The target was a response regulator receiver domain-containing protein from Edaphobacter.

Target sequence: MPNLAAVPSLLLADDNPVFLRALIEILEPDYEVVAALHEGAAVLDKVTALCPDLVILDISLGDMTGLEVLRRVKAAGCTVKAIFVTVHEDIDFVNAAFDIGASGYVFKSRVSEDLQRAISTVIKGGRFVSGGLSLPPQAEK

Starting minibinder: QKLESNLGIKLYGGKLIAELVFLIPQKEPGKKPIPKFIRLEFEYKSEEEKEKIIEIVKEIYEKIKEEILKELQ

In silico complex, binder last:
Amino acid sequence: MPNLAAVPSLLLADDNPVFLRALIEILEPDYEVVAALHEGAAVLDKVTALCPDLVILDISLGDMTGLEVLRRVKAAGCTVKAIFVTVHEDIDFVNAAFDIGASGYVFKSRVSEDLQRAISTVIKGGRFVSGGLSLPPQAEK
Amino acid sequence: QKLESNLGIKLYGGKLIAELVFLIPQKEPGKKPIPKFIRLEFEYKSEEEKEKIIEIVKEIYEKIKEEILKELQ
């Protein structure tokens, strides 16, 4: 099967507009940013319309949490892969994100070091967590 | 090129987390800006203490912004 070099498409959501600009500077041109959004409701609408390969979500999106956004996206039948990028570094947030079906969790404090590796890992079907933490072994998926 | 920057404040479980974001232009023409992210975390036990921390965070943000602008001059 030929793999013609199409770049993965990303939808970004964060309530900080300068951080969204920073993400774009980190990600392009290696990835295509198809939307950069400030509100959770906009993510719900745009994921269906744009069918991105990945969503990159903050937990704090103003109108709702990114955890609730992902829960609703999954409930609507969308299988989009999700990476959280957030200031919340507590293990309880990490566990909640993976319980909802996220594939990655990146600390904003490490975004320059971790984000591209996280995306590469998740696209290949893996899971990624910032901070060098080893996830407990899971039953093989 | 202009310095783009923002201060975000998140409140969670008696903690205040400040996210300071800067897009620092490079001096060489055509080079992409360099993103810089600084995370500060504080604990507070009262509304008065929270308000004082917010003022301190805003001062830190403005001072860092001023330092960056001086280096760009």

All the structures and binding effects here were computed rather than measured, so experiments might tell a different story.

## Trial 1: Second and third strands

Introduced into the starting binder, our first working design, E19->Y/L23->F/P35->A/R39->Y produced a large loss in predicted binding. Binder E19 and R39 had formed salt bridges with target K108 and E89, respectively, while binder L23 and P35 had rested against target A22. The variant could not be placed reliably, so the loss of those charge pairs was only a plausible cause.

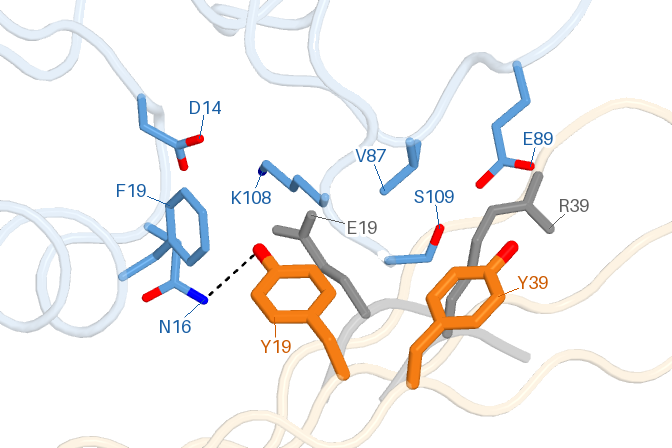
E19->Y/R39->Y near target N16, V87, E89 and K108, with old side chains in gray, new ones in orange and target residues in blue. Dashes in these pictures mark polar contacts in a single prediction; the text follows the consensus of the predictions, so the two can differ.

## Trial 2: Two strands and a loop

The computed verdict on E4->I/N6->H/L23->F/K32->R was strongly detrimental. Binder E4 had paired with target R21, and binder N6 had hydrogen-bonded to target N16. Isoleucine cannot form a salt bridge, but with no trustworthy model of the complex, no single replacement could be blamed.

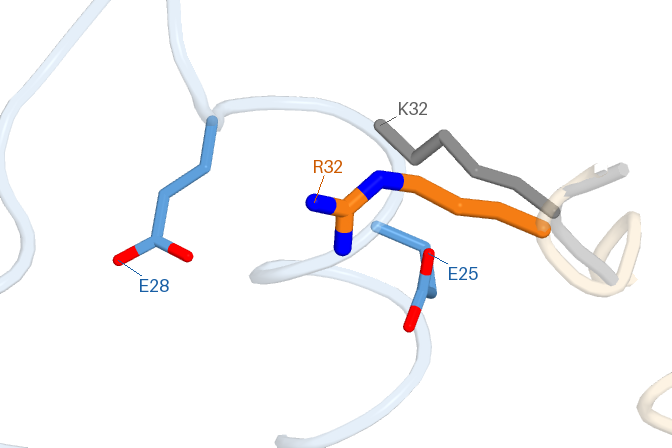
K32->R beside target E25 and E28, with the variant laid onto the earlier design's pose.

## Trial 3: Alanine at 21

V21->A, when placed in the working design, shifted predicted binding unfavorably. From the binder's second strand, valine had touched target V18 and F19, whereas alanine reached only V18. The shorter side chain probably covered less of this hydrophobic patch and offered nothing in return.

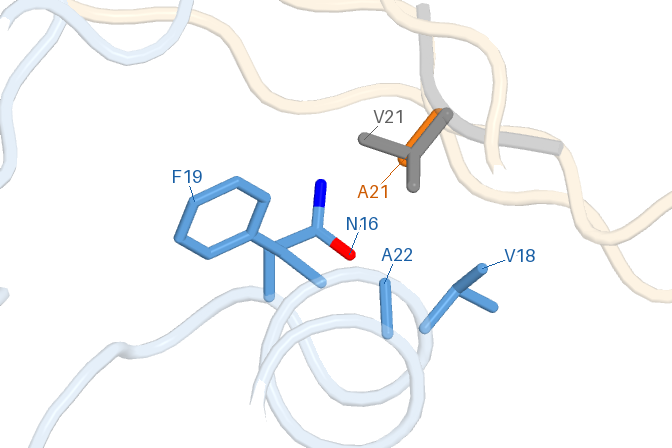
V21->A facing target N16, V18, F19 and A22.

## Trial 4: Threonine at 5

With S5->T in place, modelled binding was about the same as for the working design. Both side chains merely grazed target V18 from the first strand, so the extra methyl group apparently had little to do. Serine stayed.

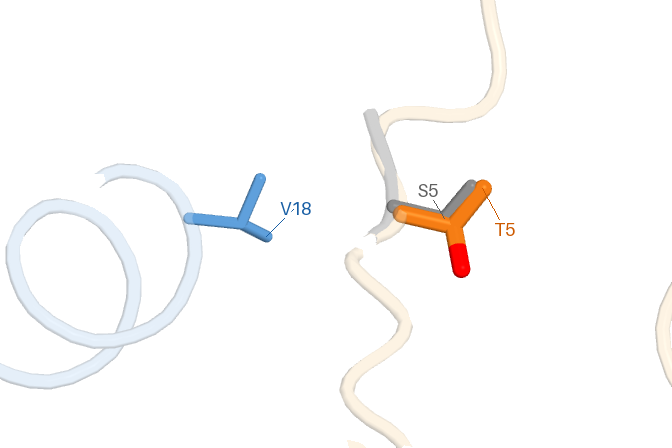
S5->T next to target V18.

## Trial 5: Across the sheet

Introducing K10->E/Y12->K/V21->I/R39->E produced a steep loss in predicted binding. Binder K10 and R39 had paired with target D15 and E89, and binder Y12 had lain against target H88 and F93. Turning those basic residues into acids probably replaced attraction with repulsion, although no dependable pose emerged to check this.

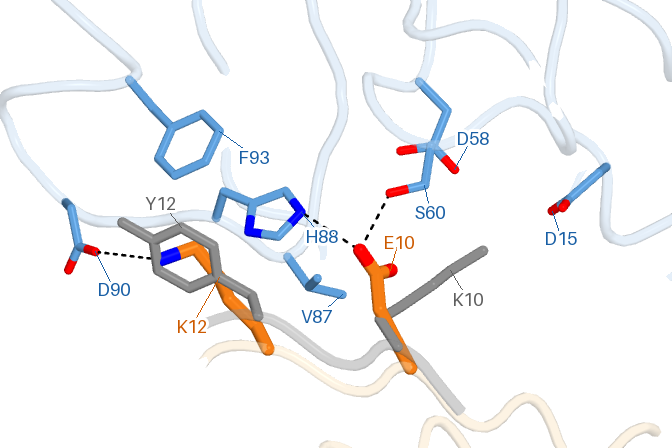
K10->E/Y12->K near target D15, S60, H88 and F93.

## Trial 6: Positions 4, 17, 23 and 32

For E4->Y/I17->V/L23->V/K32->D, the prediction was severely detrimental, and the binder's placement was uncertain. The valines shortened side chains that had touched target V87 and the helix around target A22. Tyrosine removed the charge facing target R21, and aspartate put an acid where lysine had paired with target E25. Any of these could have contributed.

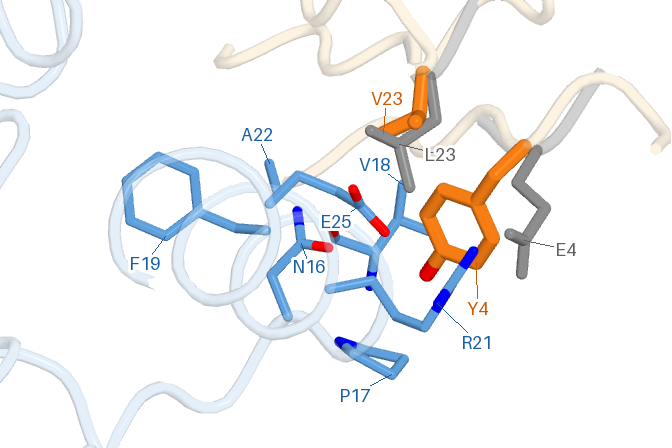
L23->V/E4->Y near target V18, R21 and A22, with the variant superimposed on the earlier design's pose.

## Trial 7: Phenylalanine at 35

P35->F shifted predicted binding favorably and became part of the working design. Proline, on the third strand, had touched only target A22, while phenylalanine also reached target F19 and V111. The gain came even though binder K32 lost its salt bridge to target E25. A larger hydrophobic side chain may have suited this patch, or the strand may have benefited from losing proline.

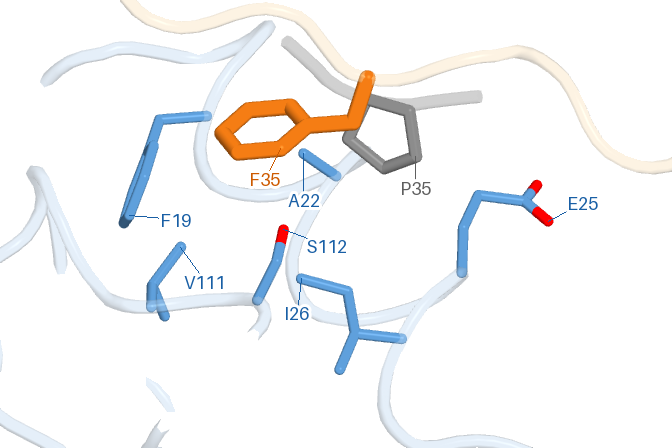
P35->F among target F19, A22 and V111.

## Trial 8: Leucine at 35

With F35->L in place, computed binding was about the same, so the working design kept phenylalanine. Leucine held on to target A22 but not F19 or V111, and binder L23 slipped away from target V18. The ring's extra contacts therefore seemed dispensable, and were unlikely to be the whole explanation for the previous gain.

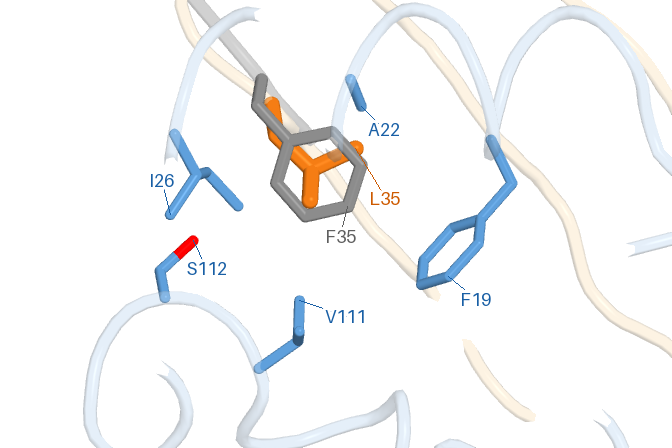
F35->L beside target F19, A22 and V111.

## Trial 9: Three strands and a loop

Introduced together, S5->T/V21->S/K32->R/F35->L produced a gain in predicted binding, and all four were carried forward. Binder S21 kept contact with target V18 and traded target F19 for a hydrogen bond to target N16. In the binder's loop, lysine had bonded to the backbone of target E25 and E28; arginine formed salt bridges with their side chains and leaned on target P29.

Binder L35 touched target F19 and A22, while binder T5 still only brushed target V18. The new polar contacts were a reasonable explanation, but neither V21->S nor K32->R had been tried alone.

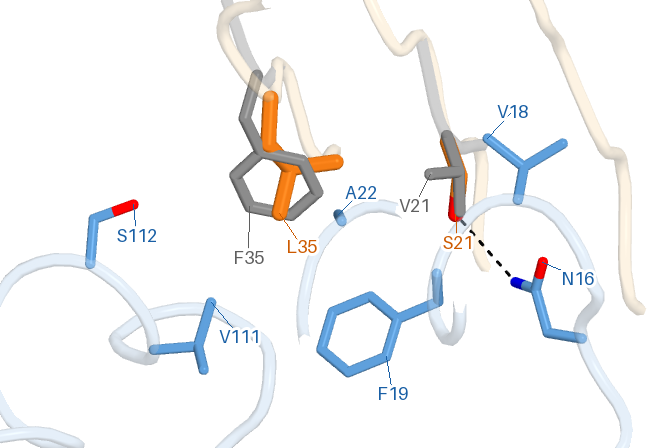
F35->L/V21->S facing target N16, V18, F19 and A22.

## Trial 10: Glutamine at 8

The modelled verdict on G8->Q was inconsequential, and glycine stayed. This first-strand position had made no lasting contact, whereas glutamine bonded to the backbone of target D15 and rested on target N16. Binder K10, however, lost its salt bridge to target D15, which may have cancelled any benefit.

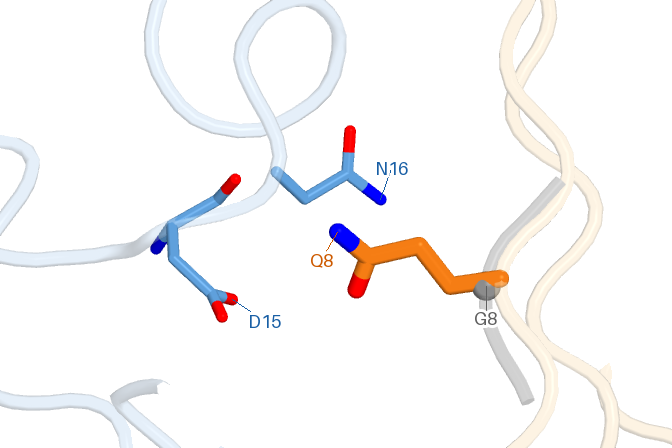
G8->Q next to target D15 and N16.

## Trial 11: Positions 19, 33, 35 and 37

E19->W/P33->L/L35->V/F37->W, when placed in the working design, shifted predicted binding sharply for the worse. Both tryptophans found target F19, but binder position 19 gave up its salt bridge to target K108 and its hydrogen bond to target N16. Binder V35 no longer reached target F19, and binder L33 scarcely met target E25. The added aromatic surface apparently could not cover these losses.

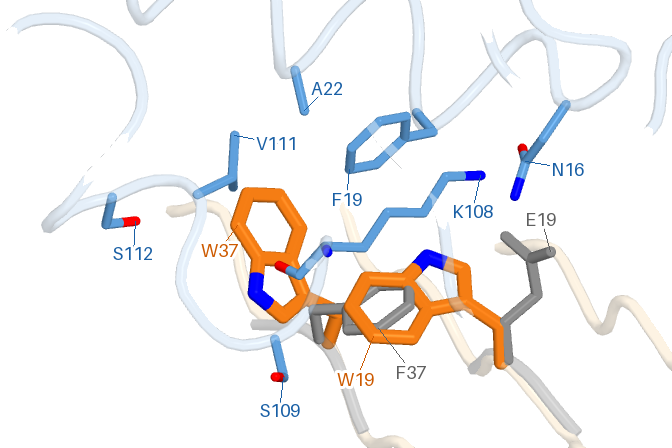
F37->W/E19->W among target N16, F19, K108 and S109.

## Trial 12: Lysine at 32

With R32->K in place, expected binding was about level with the working design, which kept arginine. Lysine went back to bonding with the backbone of target E25 and E28, in place of the salt bridges. Either arrangement seemed adequate, which argued against arginine alone explaining trial 9.

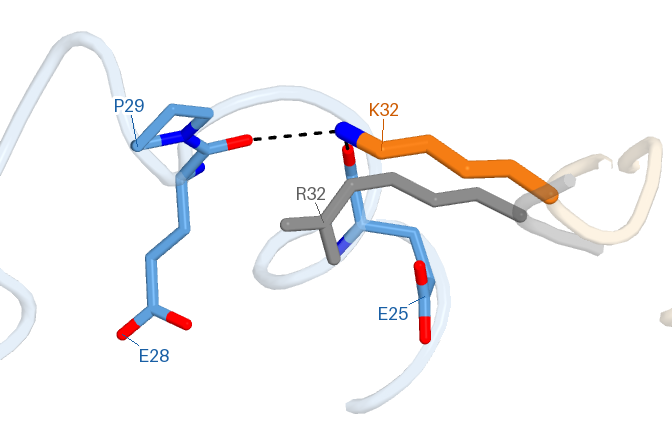
R32->K beside target E25, E28 and P29.

## Trial 13: Tyrosine at 21

Introducing S21->Y produced a loss in predicted binding. Serine had contacted target N16 and V18; tyrosine also reached target F19 and hydrogen-bonded to target K108. Yet binder E19 lost its bond to target N16, and binder R32 its salt bridge to target E28. The bulky ring probably disturbed more than it contributed.

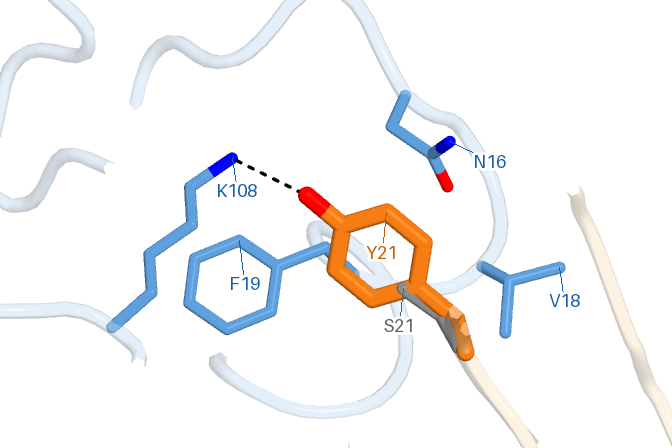
S21->Y among target N16, V18, F19 and K108.

## Trial 14: Positions 6, 19, 33 and 39

The prediction for N6->Q/E19->A/P33->V/R39->K was heavily detrimental. Binder positions 6, 19 and 21 all lost their hydrogen bonds to target N16, and alanine could not pair with target K108. Binder V33 still touched target E25, and binder K39 still paired with target E89, so suspicion fell on the polar network around target N16.

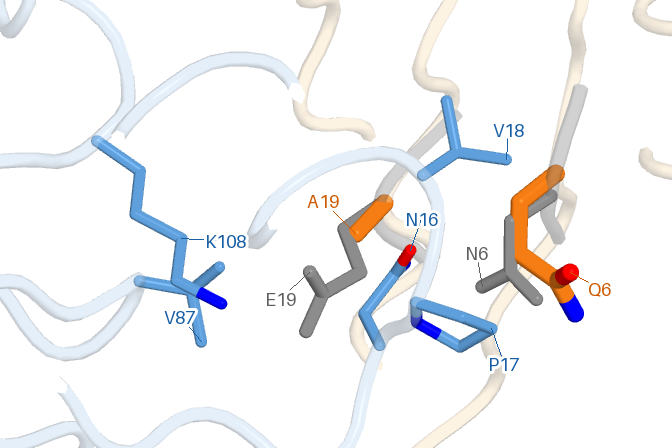
N6->Q/E19->A near target N16, V18, V87 and K108.

## Trial 15: Arginine at 10

K10->R left predicted binding about where it was and was not adopted. Like lysine, arginine reached from the first strand to pair with target D15 and touch target S60. It also approached the positive charge of target K108, and binder K15 lost its salt bridge to target D90, at no evident net cost.

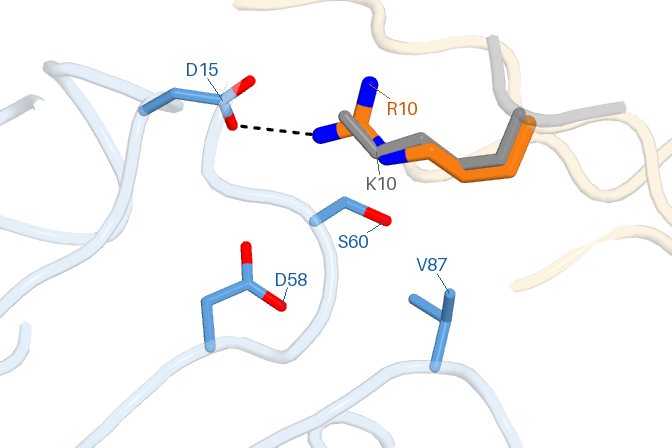
K10->R beside target D15, D58 and S60.

## Trial 16: Valine at 19

With E19->V in place, modelled binding was far weaker than for the working design. Valine still touched target V87 but lost the bonds to target K108 and N16, and binder F37 drew away from target V87. This replacement isolated the second-strand glutamate, whose polar bonds seemingly outweighed any repulsion from nearby target D14 and D58.

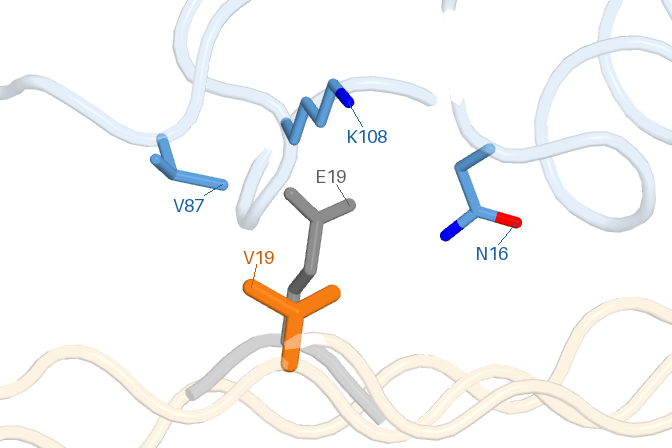
E19->V facing target N16, V87 and K108.

## Trial 17: Sheet and helix

Introduced into the working design, G8->N/S21->A/K36->L/I56->K produced a loss in computed binding. Alanine could not keep serine's hydrogen bond to target N16, and binder N8 only skimmed target D15 and N16. The result echoed the earlier alanine at 21, although binder positions 36 and 56, neither in lasting contact with the target, might have acted through the fold.

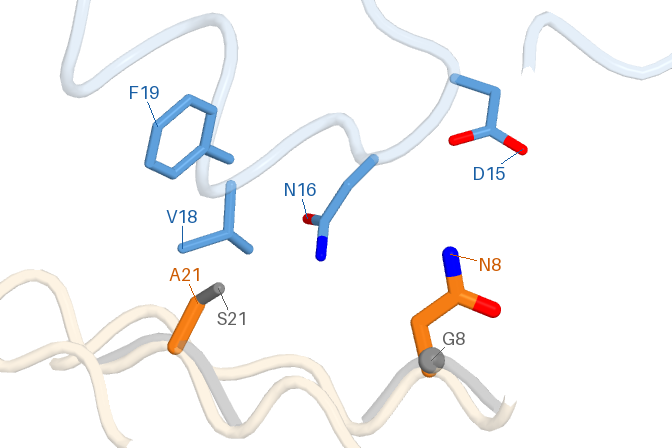
S21->A/G8->N near target D15, N16 and V18.

## Trial 18: Loops and third strand

The predicted verdict on Q1->M/K31->G/R32->K/L35->F was detrimental. Binder K32 exchanged arginine's salt bridges for a bond to the backbone of target E25, and binder F35 touched target F19 and A22 as leucine had. Binder positions 1 and 31 stayed off the interface. Since the same residue pairs at 32 and 35 had been interchangeable singly, the contacts did not clearly explain this loss.

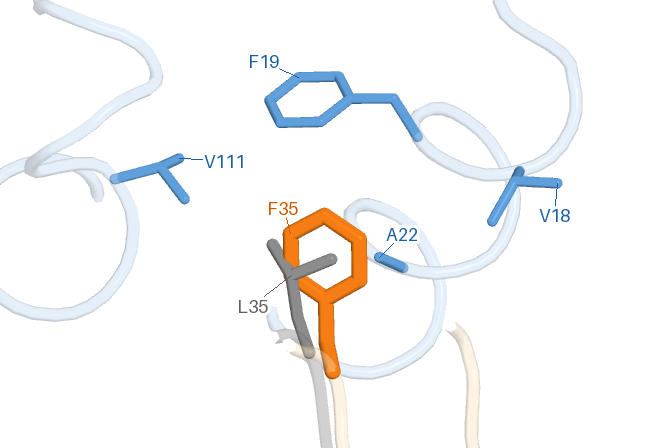
L35->F beside target F19, A22 and V111.

## What this target wanted

The best design overall came from trial 9. It carried S5->T/V21->S/K32->R/P35->L and was predicted to bind far better than the start, with a confidently modelled interface.

Final sequence: QKLETNLGIKLYGGKLIAELSFLIPQKEPGKRPILKFIRLEFEYKSEEEKEKIIEIVKEIYEKIKEEILKELQ

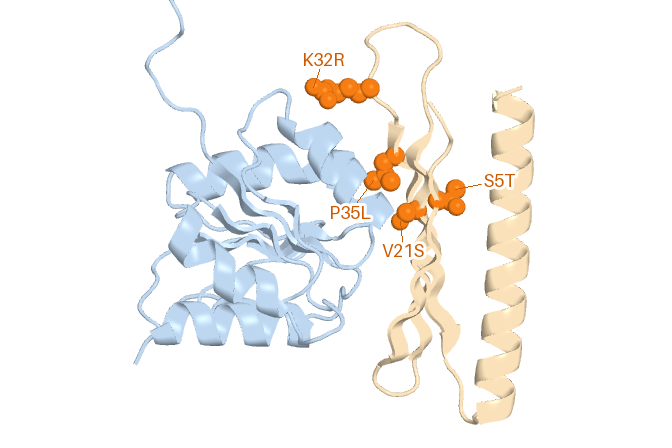
The whole final complex, with the target pale blue, the binder pale orange and the side chains that differ from the start as orange spheres.

The predictions most clearly favored glutamate at binder position 19, linking target K108 and N16, with binder N6 and S21 also bonding to target N16. At binder position 21, serine or valine served, while alanine and tyrosine fared worse. Binder position 35 suited leucine or phenylalanine near target F19 and A22, and binder L23 and F37 added hydrophobic contact, though neither was tested alone.

Around this center, the favored designs matched charges: binder E4 to target R21, binder R39 to target E89, and lysine or arginine at binder positions 10 and 32 to target D15 and the E25 and E28 pair, respectively. The predictions discouraged combinations that reversed those positive charges, bulk that disturbed the bonds to target N16 and, above all, trading the binder's E19 for a hydrophobic side chain.